# A helical minibinder against a Chlorobiaceae TPR protein

The target was a TPR repeat-containing protein from Chlorobiaceae, or possibly one domain of it: MMHYKRVFPFFLLILCFGFSACGPNAKDLNTSGIEKLKNEDYEGALEDFTKAVEKDPEFAESYLNRGFVYGNRGELQEALADFNKAIEMDSGYVEAYYNRGFIYGFFEEFDKAVADFDKVIELNPKDAEAYINRALIRSRIGDREGELADLKKAAALGDPTARNWLDDNGVEWEDAGKSSDSAENPE

The starting binder had 63 residues: MKKTLRSLREKQAIVFAIYLILKKELEENEDLSEEEKEEIEEIMDDLMILFFSFQLKYLIENE

Predicted structure:
């Protein structure tokens, strides 16, 4: 009966695969974590997101969501670590670059914050808010030429705050949509 | 991009801008009392928490 001891571990593996009774998958754990946030169970949400990344270490969304909860608790180093993991698992994860850029801004690591908003813009060049956020950092570090260029780009993309600021300061800007507008199309 | 995401990003940019203004005040205004510095630092901590409270609300609403 040498196989009896090996049968017991093998039977446990069959039960897990056969019934999906090994527990929820990473997506289910992520959804459960979000539902716990709705009920203000932040510790339970952290537990679920942690289990989600244990089930699937490449599941960038659960790293991101855990980072949000850490940030809301004032645990910015833990939030930064999770945003780093989300980016490591998905190098095109725009939301993770956005939030890491803000974290670096809170830490006054302005060169790193600009680099993250550069990446957001590279991935999403029509994201007016990314230009606004980069302009905020550039204003803080005295890069007035870069700040103005970013405000003009946000205005061109339709951002009303950038448009109002430029208009109030007598700075001309060009509507990206109007540059393609045919004023010669009579009706 | 959904209207709620744009609203999230607008709120976050405002909070971030206020944070940077207050941080600059702490660094440059040598006339602040220690009590005033502590009050500003508490507001800045609250702004960071508020920033992520907006993020969590967006996450919950767009599940």
């Amino acid at each position: 009966m040498m196989h009896y001891k090996r049968v017991f571990p093998f039977f446990l593996l069959i039960l897990c695969f056969g019934f999906s009774a090994c527990g929820p998958n990473a997506k289910d754990l992520n959804t459960s974590g979000i539902e716990k946030l709705k009920n203000e169970d932040y510790e339970g949400a952290l537990e679920d997101f942690t289990k989600a990344v244990e089930k699937d270490p490449e599941f960038a969304e659960s790293y991101l969501n855990r980072g949000f909860v850490y940030g809301n608790r004032g645990e910015l180093q833990e939030a930064l670590a999770d945003f780093n993991k989300a980016i490591e698992m998905d190098s095109g994860y725009v939301e993770a670059y956005y939030n890491r850029g803000f974290i670096y801004g809170f830490f006054e690591e302005f060169d790193k914050a600009v680099a993250d908003f550069d990446k957001v813009i590279e991935l999403n060049p029509k994201d007016a808010e990314a230009y606004i956020n980069r302009a905020l950092i550039r204003s803080r570090i005295g890069d007035r030429e870069g700040e103005l260029a970013d405000l003009k780009k946000a205005a061109a993309l339709g951002d009303p705050t950038a448009r109002n600021w430029l208009d109030d300061n007598g700075v001309e800007w060009e509507d990206a949509g109007k540059s393609s507008d045919s004023a010669e199309n009579p009706e | 991009m959904k209207k709620t995401l744009r609203s999230l990003r607008e709120k976050q940019a405002i909070v971030f801008a206020i944070y940077l203004i207050l941080k600059k005040e702490l660094e440059e205004n040598e006339d602040l009392s220690e009590e005033e510095k502590e009050e500003i630092e508490e507001i800045m901590d609250d702004l960071m928490i508020l920033f992520f409270s907006f993020q969590l609300k967006y996450l919950i609403e767009n599940e």

All the structures and outcomes described here came from computation, and none was measured in the laboratory.

The site was mostly helical. The binder's first helix crossed target residues Phe102, Phe106 and Leu136, with the target's Glu129 toward one end and its Glu108 and Arg140 toward the other. The second helix ran past the target's Leu76, Asn72 and Phe68 toward Ile34. Each candidate was made from, and compared with, the best design so far, called the baseline.

## Along the two helices

The first candidate had alanine in place of Ser53, a second-helix residue that hydrogen-bonded to the target's Asn72. Predicted binding was essentially unchanged, and the starting design remained the baseline. Alanine only grazed Asn72, which suggested that the hydrogen bond had been worth little.

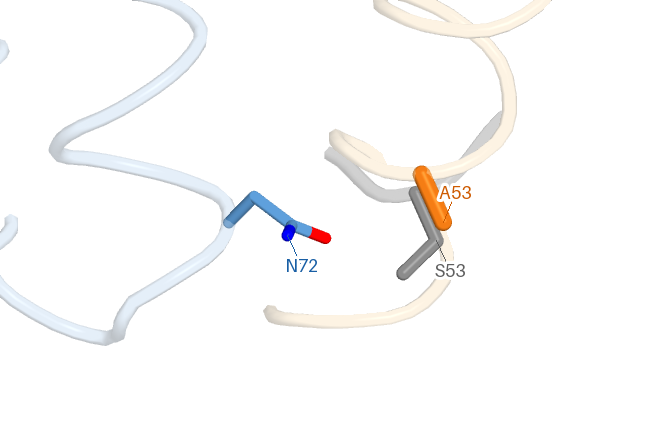
Alanine in place of Ser53 beside target Asn72, with the old side chain gray, the new one orange and target residues blue. These views use one predicted model apiece and draw its polar contacts as dashes; only those that persist from model to model count as bonds in the text.

Next came arginine in place of Lys23, which formed a salt bridge with target Glu108, and phenylalanine in place of Leu59, which rested on target Ile34 and Asn65. The modelled interaction got much weaker. Arginine kept the bridge, and the ring also reached target Leu37 and Phe68, but the binder's Ile49 and Ser53 lost their hydrogen bonds to Asn72. The bulkier ring may have displaced the second helix, although neither edit was tested alone.

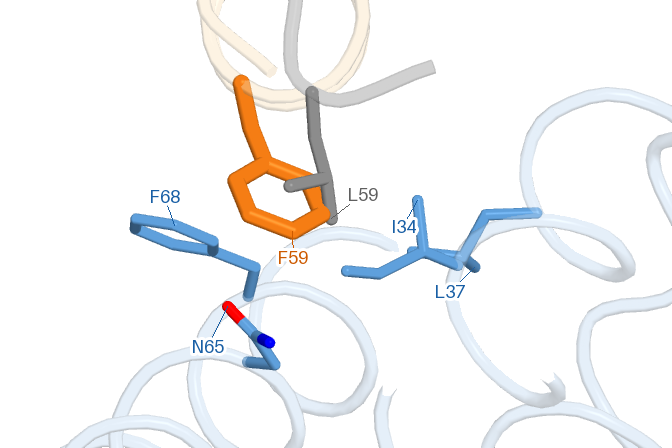
Phenylalanine in place of Leu59, with target Ile34, Leu37, Asn65 and Phe68.

Glutamine in place of Lys24, which lay against target Arg140, was paired with phenylalanine in place of Leu56, which touched target Phe68 and Asn72. The calculation disfavored the pair. Glutamine stayed against Arg140, and the ring spread onto target Leu37, Tyr42 and Val69. However, the binder's Tyr19 lost its hydrogen bond to the backbone of target Phe106, and Lys23 lost its salt bridge. Those losses perhaps outweighed the added packing.

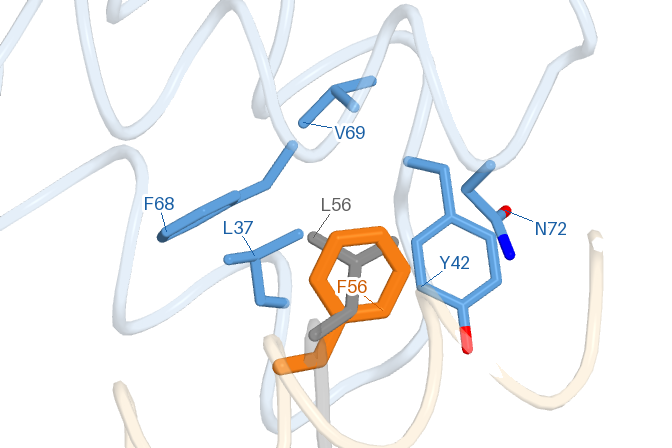
Phenylalanine in place of Leu56, among target Leu37, Tyr42, Phe68, Val69 and Asn72.

Another candidate carried lysine in place of Leu20 and phenylalanine in place of Lys24, residues that contacted target Phe110 and Arg140, respectively. Predicted binding was reduced. Both new side chains merely brushed Arg140. Lost hydrophobic packing, or a positive charge newly placed near the arginine, could have been responsible.

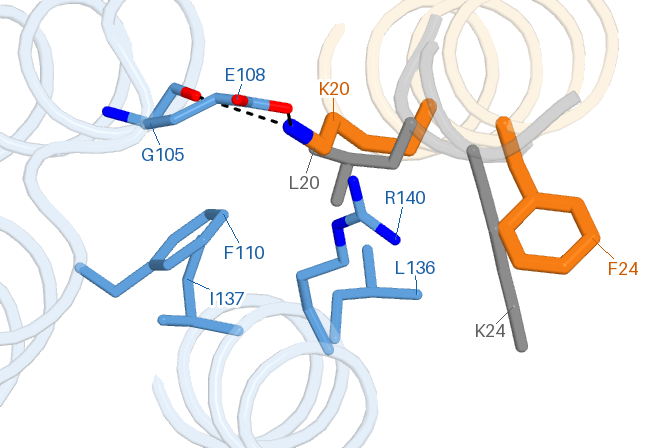
Lysine in place of Leu20 and phenylalanine in place of Lys24, near target Phe110, Leu136 and Arg140.

Valine in place of Arg6 altered a residue that only skimmed target Glu129 and the stretch from Gly158 to Pro160. The edit was predicted to be neutral. Valine made no lasting contact, while the binder's Arg9 gained a salt bridge to target Asp127. Position 6 seemed peripheral, and the baseline was still the starting design.

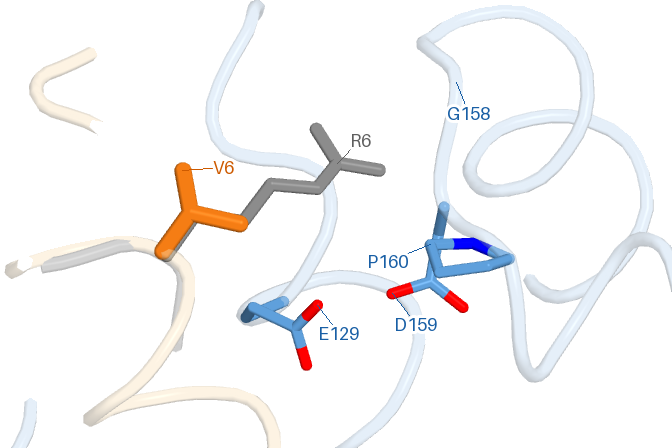
Valine in place of Arg6, with target Glu129, Gly158, Asp159 and Pro160.

## Around the target's Phe102

Phenylalanine in place of Gln12, which scarcely reached target Phe102, came with aspartate in place of Lys24, the neighbor of target Arg140. Together they were predicted to diminish binding sharply. The ring made only glancing contact with target Tyr98 and Phe102, while aspartate formed a salt bridge with Arg140. On the second helix, Ile49 lost its backbone hydrogen bond to target Asn72, and Leu59 left target Ile34. The contacts did not readily explain so large a drop, though aspartate's low helix propensity may have contributed.

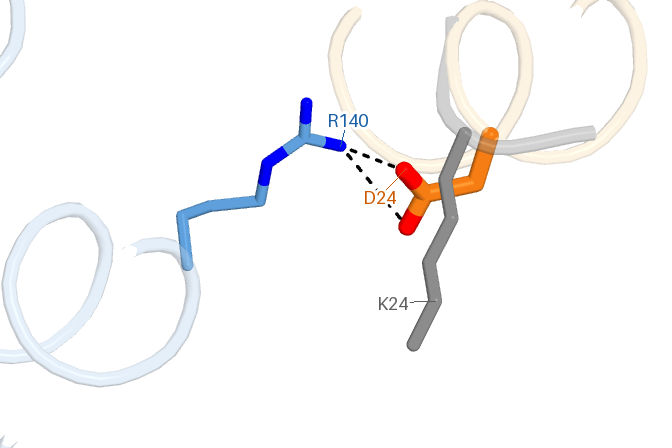
Aspartate in place of Lys24, beside target Arg140.

The following candidate had tyrosine in place of Phe51, which sat on target Phe102 and Phe106, and asparagine in place of Gln55, which leaned on target Phe68. The modelled interaction was about as strong as before, so neither edit was kept. Both residues preserved that packing and hydrogen-bonded to target Asn99, while the binder's Ser53 lost its bond to Asn72. The new bonds may only have repaid the cost of removing water from polar groups.

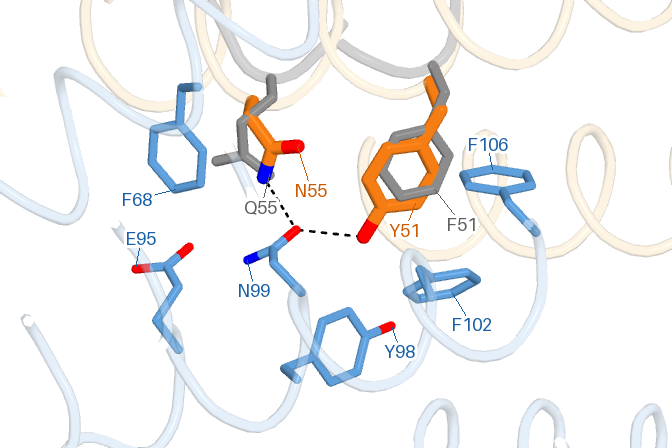
Tyrosine in place of Phe51 and asparagine in place of Gln55, with target Phe68, Asn99, Phe102 and Phe106.

Histidine in place of Phe16, which covered target Phe102, Gly105, Phe106 and Ile137, was combined with phenylalanine in place of Leu59, the contact for target Ile34 and Asn65. Predicted binding was greatly reduced. Histidine no longer packed against Ile137, the new phenylalanine added target Phe68, and the binder's Tyr19 and Ile49 lost hydrogen bonds. A smaller, polar ring plausibly suited this hydrophobic patch poorly, but the edit at 59 had already appeared in a strongly disfavored pair, so the blame could not be assigned.

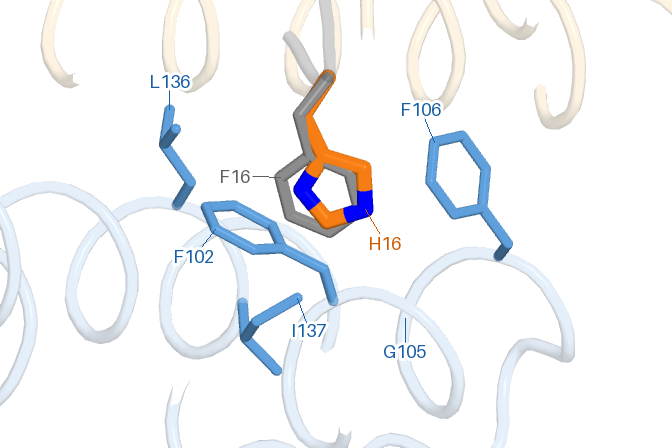
Histidine in place of Phe16, with target Phe102, Gly105, Phe106, Leu136 and Ile137.

## Beside the target's Glu129 and Ile132

Glutamate in place of Ala13 lengthened a side chain that had hardly met target Asn133 and Leu136. The calculation showed no real preference, and the baseline stood. Glutamate reached target Ile132 but sat near the acidic Glu129 and Asp159, so repulsion may have cancelled the gain in packing.

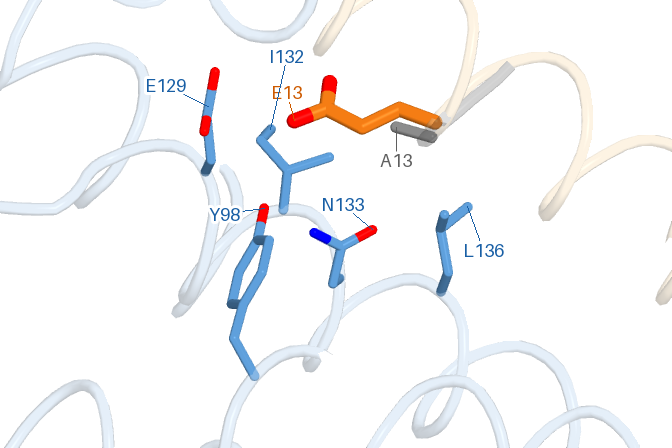
Glutamate in place of Ala13, near target Glu129, Ile132, Asn133 and Leu136.

Arginine in place of Ala13 changed the same lightly engaged position. Predicted binding improved, and this candidate became the baseline. Arginine lay along target Ile132 and Glu129 and formed a salt bridge with the latter, and the binder's Glu10 was no longer close to that acid. Since both long side chains reached Ile132, the complementary charge probably made the difference.

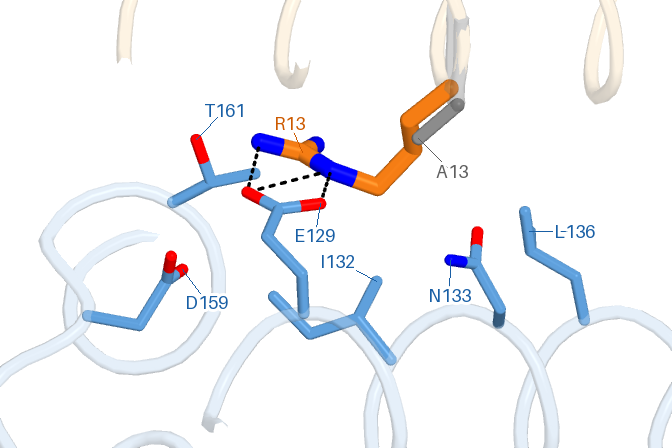
Arginine in place of Ala13, with target Glu129, Ile132, Asp159 and Thr161.

## Around the target's Asn72 and Leu76

With Arg13 carried forward, isoleucine was tried in place of Met48, which contacted target Leu76 and Phe106. This was predicted to be neutral and was not retained. Isoleucine touched the same residues, although the binder's Phe52 slipped off Leu76. Either hydrophobic side chain apparently served.

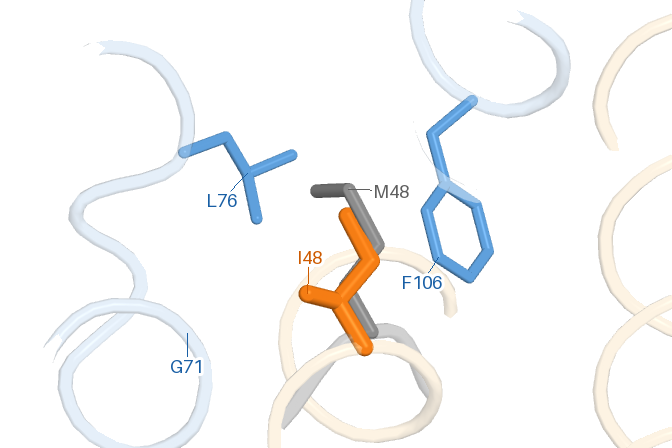
Isoleucine in place of Met48, with target Gly71, Leu76 and Phe106.

The next edit was isoleucine in place of Leu56, which in this baseline touched target Leu37, Tyr42, Phe68 and Asn72. Predicted binding stayed about the same, and leucine remained. The isomer kept everything except Tyr42, suggesting tolerance for a change of shape at constant size.

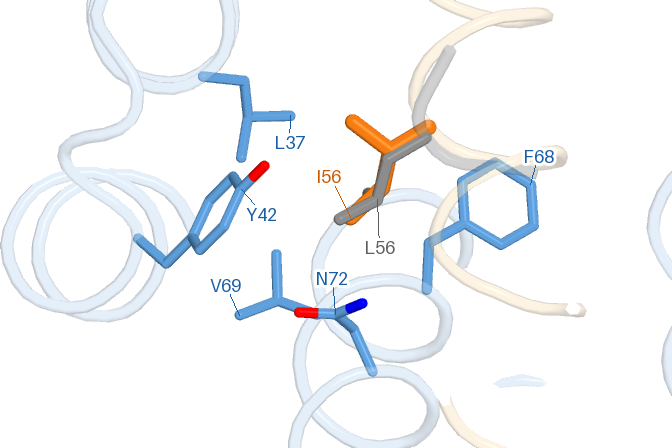
Isoleucine in place of Leu56, among target Leu37, Tyr42, Phe68, Val69 and Asn72.

Threonine in place of Ile49, which rested on target Asn72, accompanied isoleucine in place of Phe52, which nestled among target Gly71, Asn72, Leu76, Phe83 and Ile103. The pair was predicted to be deleterious. Threonine had no persistent contact, and isoleucine retained only Gly71 and Asn72. Glycine in a helix leaves room for a large neighbor, and the shorter side chain probably underfilled that hollow, though the edit at 49 may have shared the cost.

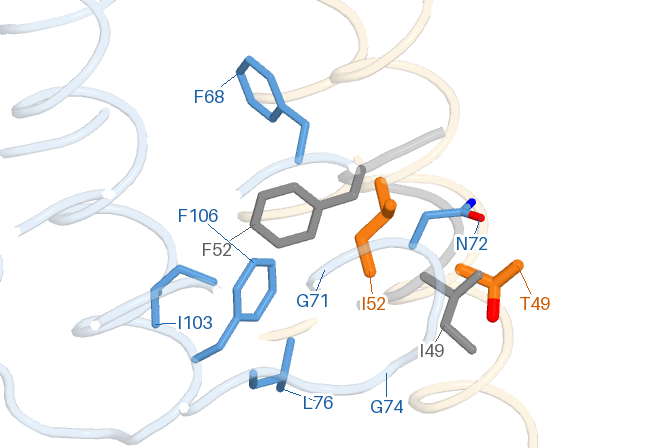
Isoleucine in place of Phe52 and threonine in place of Ile49, with target Gly71, Asn72, Leu76 and Ile103.

## Between the target's Phe106 and Arg140

Glutamine in place of Lys23, the salt-bridge partner of target Glu108, came with leucine in place of Phe51, which lay on target Phe102 and Phe106. The modelled interaction got stronger, and both edits entered the baseline. Glutamine stayed against Glu108 while hydrogen-bonding to target Arg140 and the backbone of Gly105 and Phe106. Leucine kept only Phe102, and the binder's Gln12 and Leu20 settled against Phe102 and Arg140, respectively. An amide both donates and accepts hydrogen bonds, which may have suited this junction, but its contribution was not separated from leucine's.

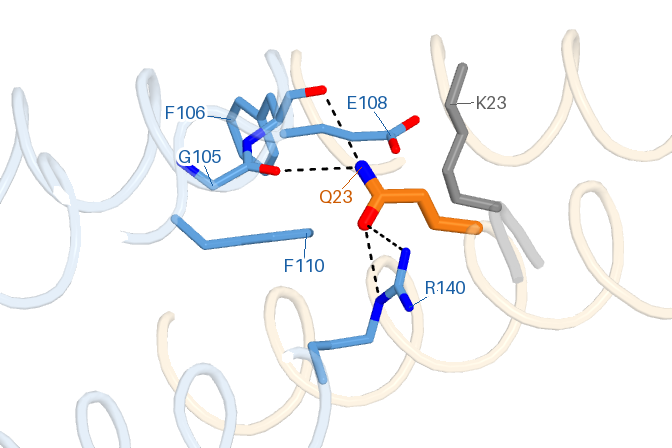
Glutamine in place of Lys23, with target Gly105, Phe106, Glu108, Phe110 and Arg140.

Threonine in place of Gln12, now against target Phe102, was joined by tyrosine in place of Gln23, which linked the target's backbone to its Arg140. Predicted binding was reduced, and the baseline held. Threonine kept Phe102. Tyrosine hydrogen-bonded to target Glu108 and reached Phe110, but gave up glutamine's bonds to the backbone and Arg140. That loss was a plausible cause, though the edit at 12 could also have mattered.

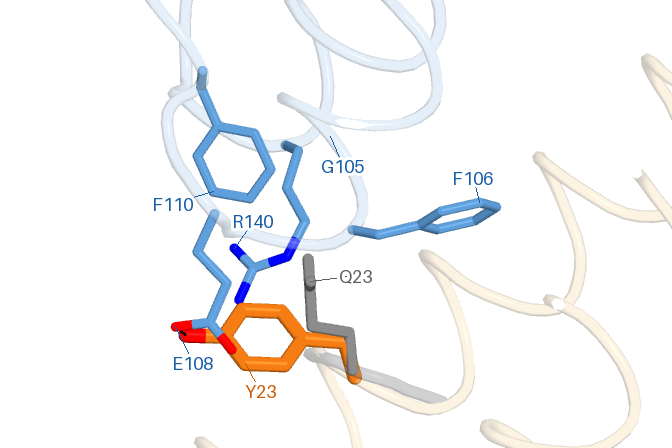
Tyrosine in place of Gln23, with target Gly105, Phe106, Glu108, Phe110 and Arg140.

## The whole interface

The best design, whose interface was predicted with confidence, had arginine in place of Ala13, glutamine in place of Lys23 and leucine in place of Phe51: MKKTLRSLREKQRIVFAIYLILQKELEENEDLSEEEKEEIEEIMDDLMILLFSFQLKYLIENE

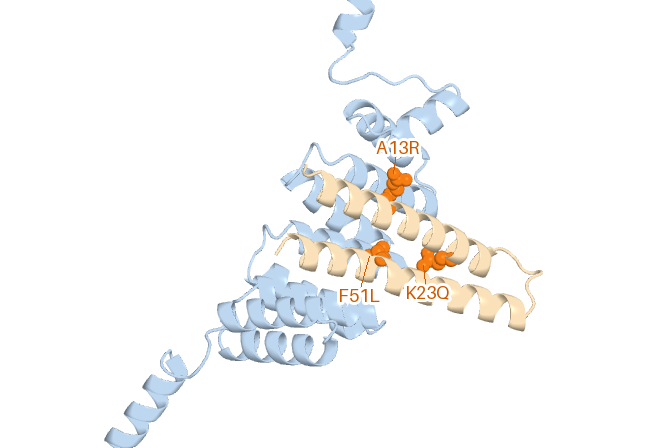
The final complex, with the target pale blue, the binder pale orange and side chains that differ from the start as orange spheres.

The predictions favored a hydrophobic center flanked by well-matched polar residues. The clearest preference was for arginine at binder position 13, facing target Glu129. Glutamine at 23, bridging the target's backbone and Arg140, was favored together with leucine at 51. The binder's center retained aromatic rings at 16 and 52 and aliphatic side chains at 20, 56 and 59, while positions 6, 48 and 53 tolerated the edits tried.

The changes to avoid were all seen in paired edits, so each warning remained tentative. The calculation disfavored candidates with phenylalanine at 56 or 59, smaller residues at 16 or 52, lysine at 20, arginine or tyrosine at 23, or replacements for Gln12 or Lys24. An added salt bridge or a broader contact surface did not by itself ensure better predicted binding.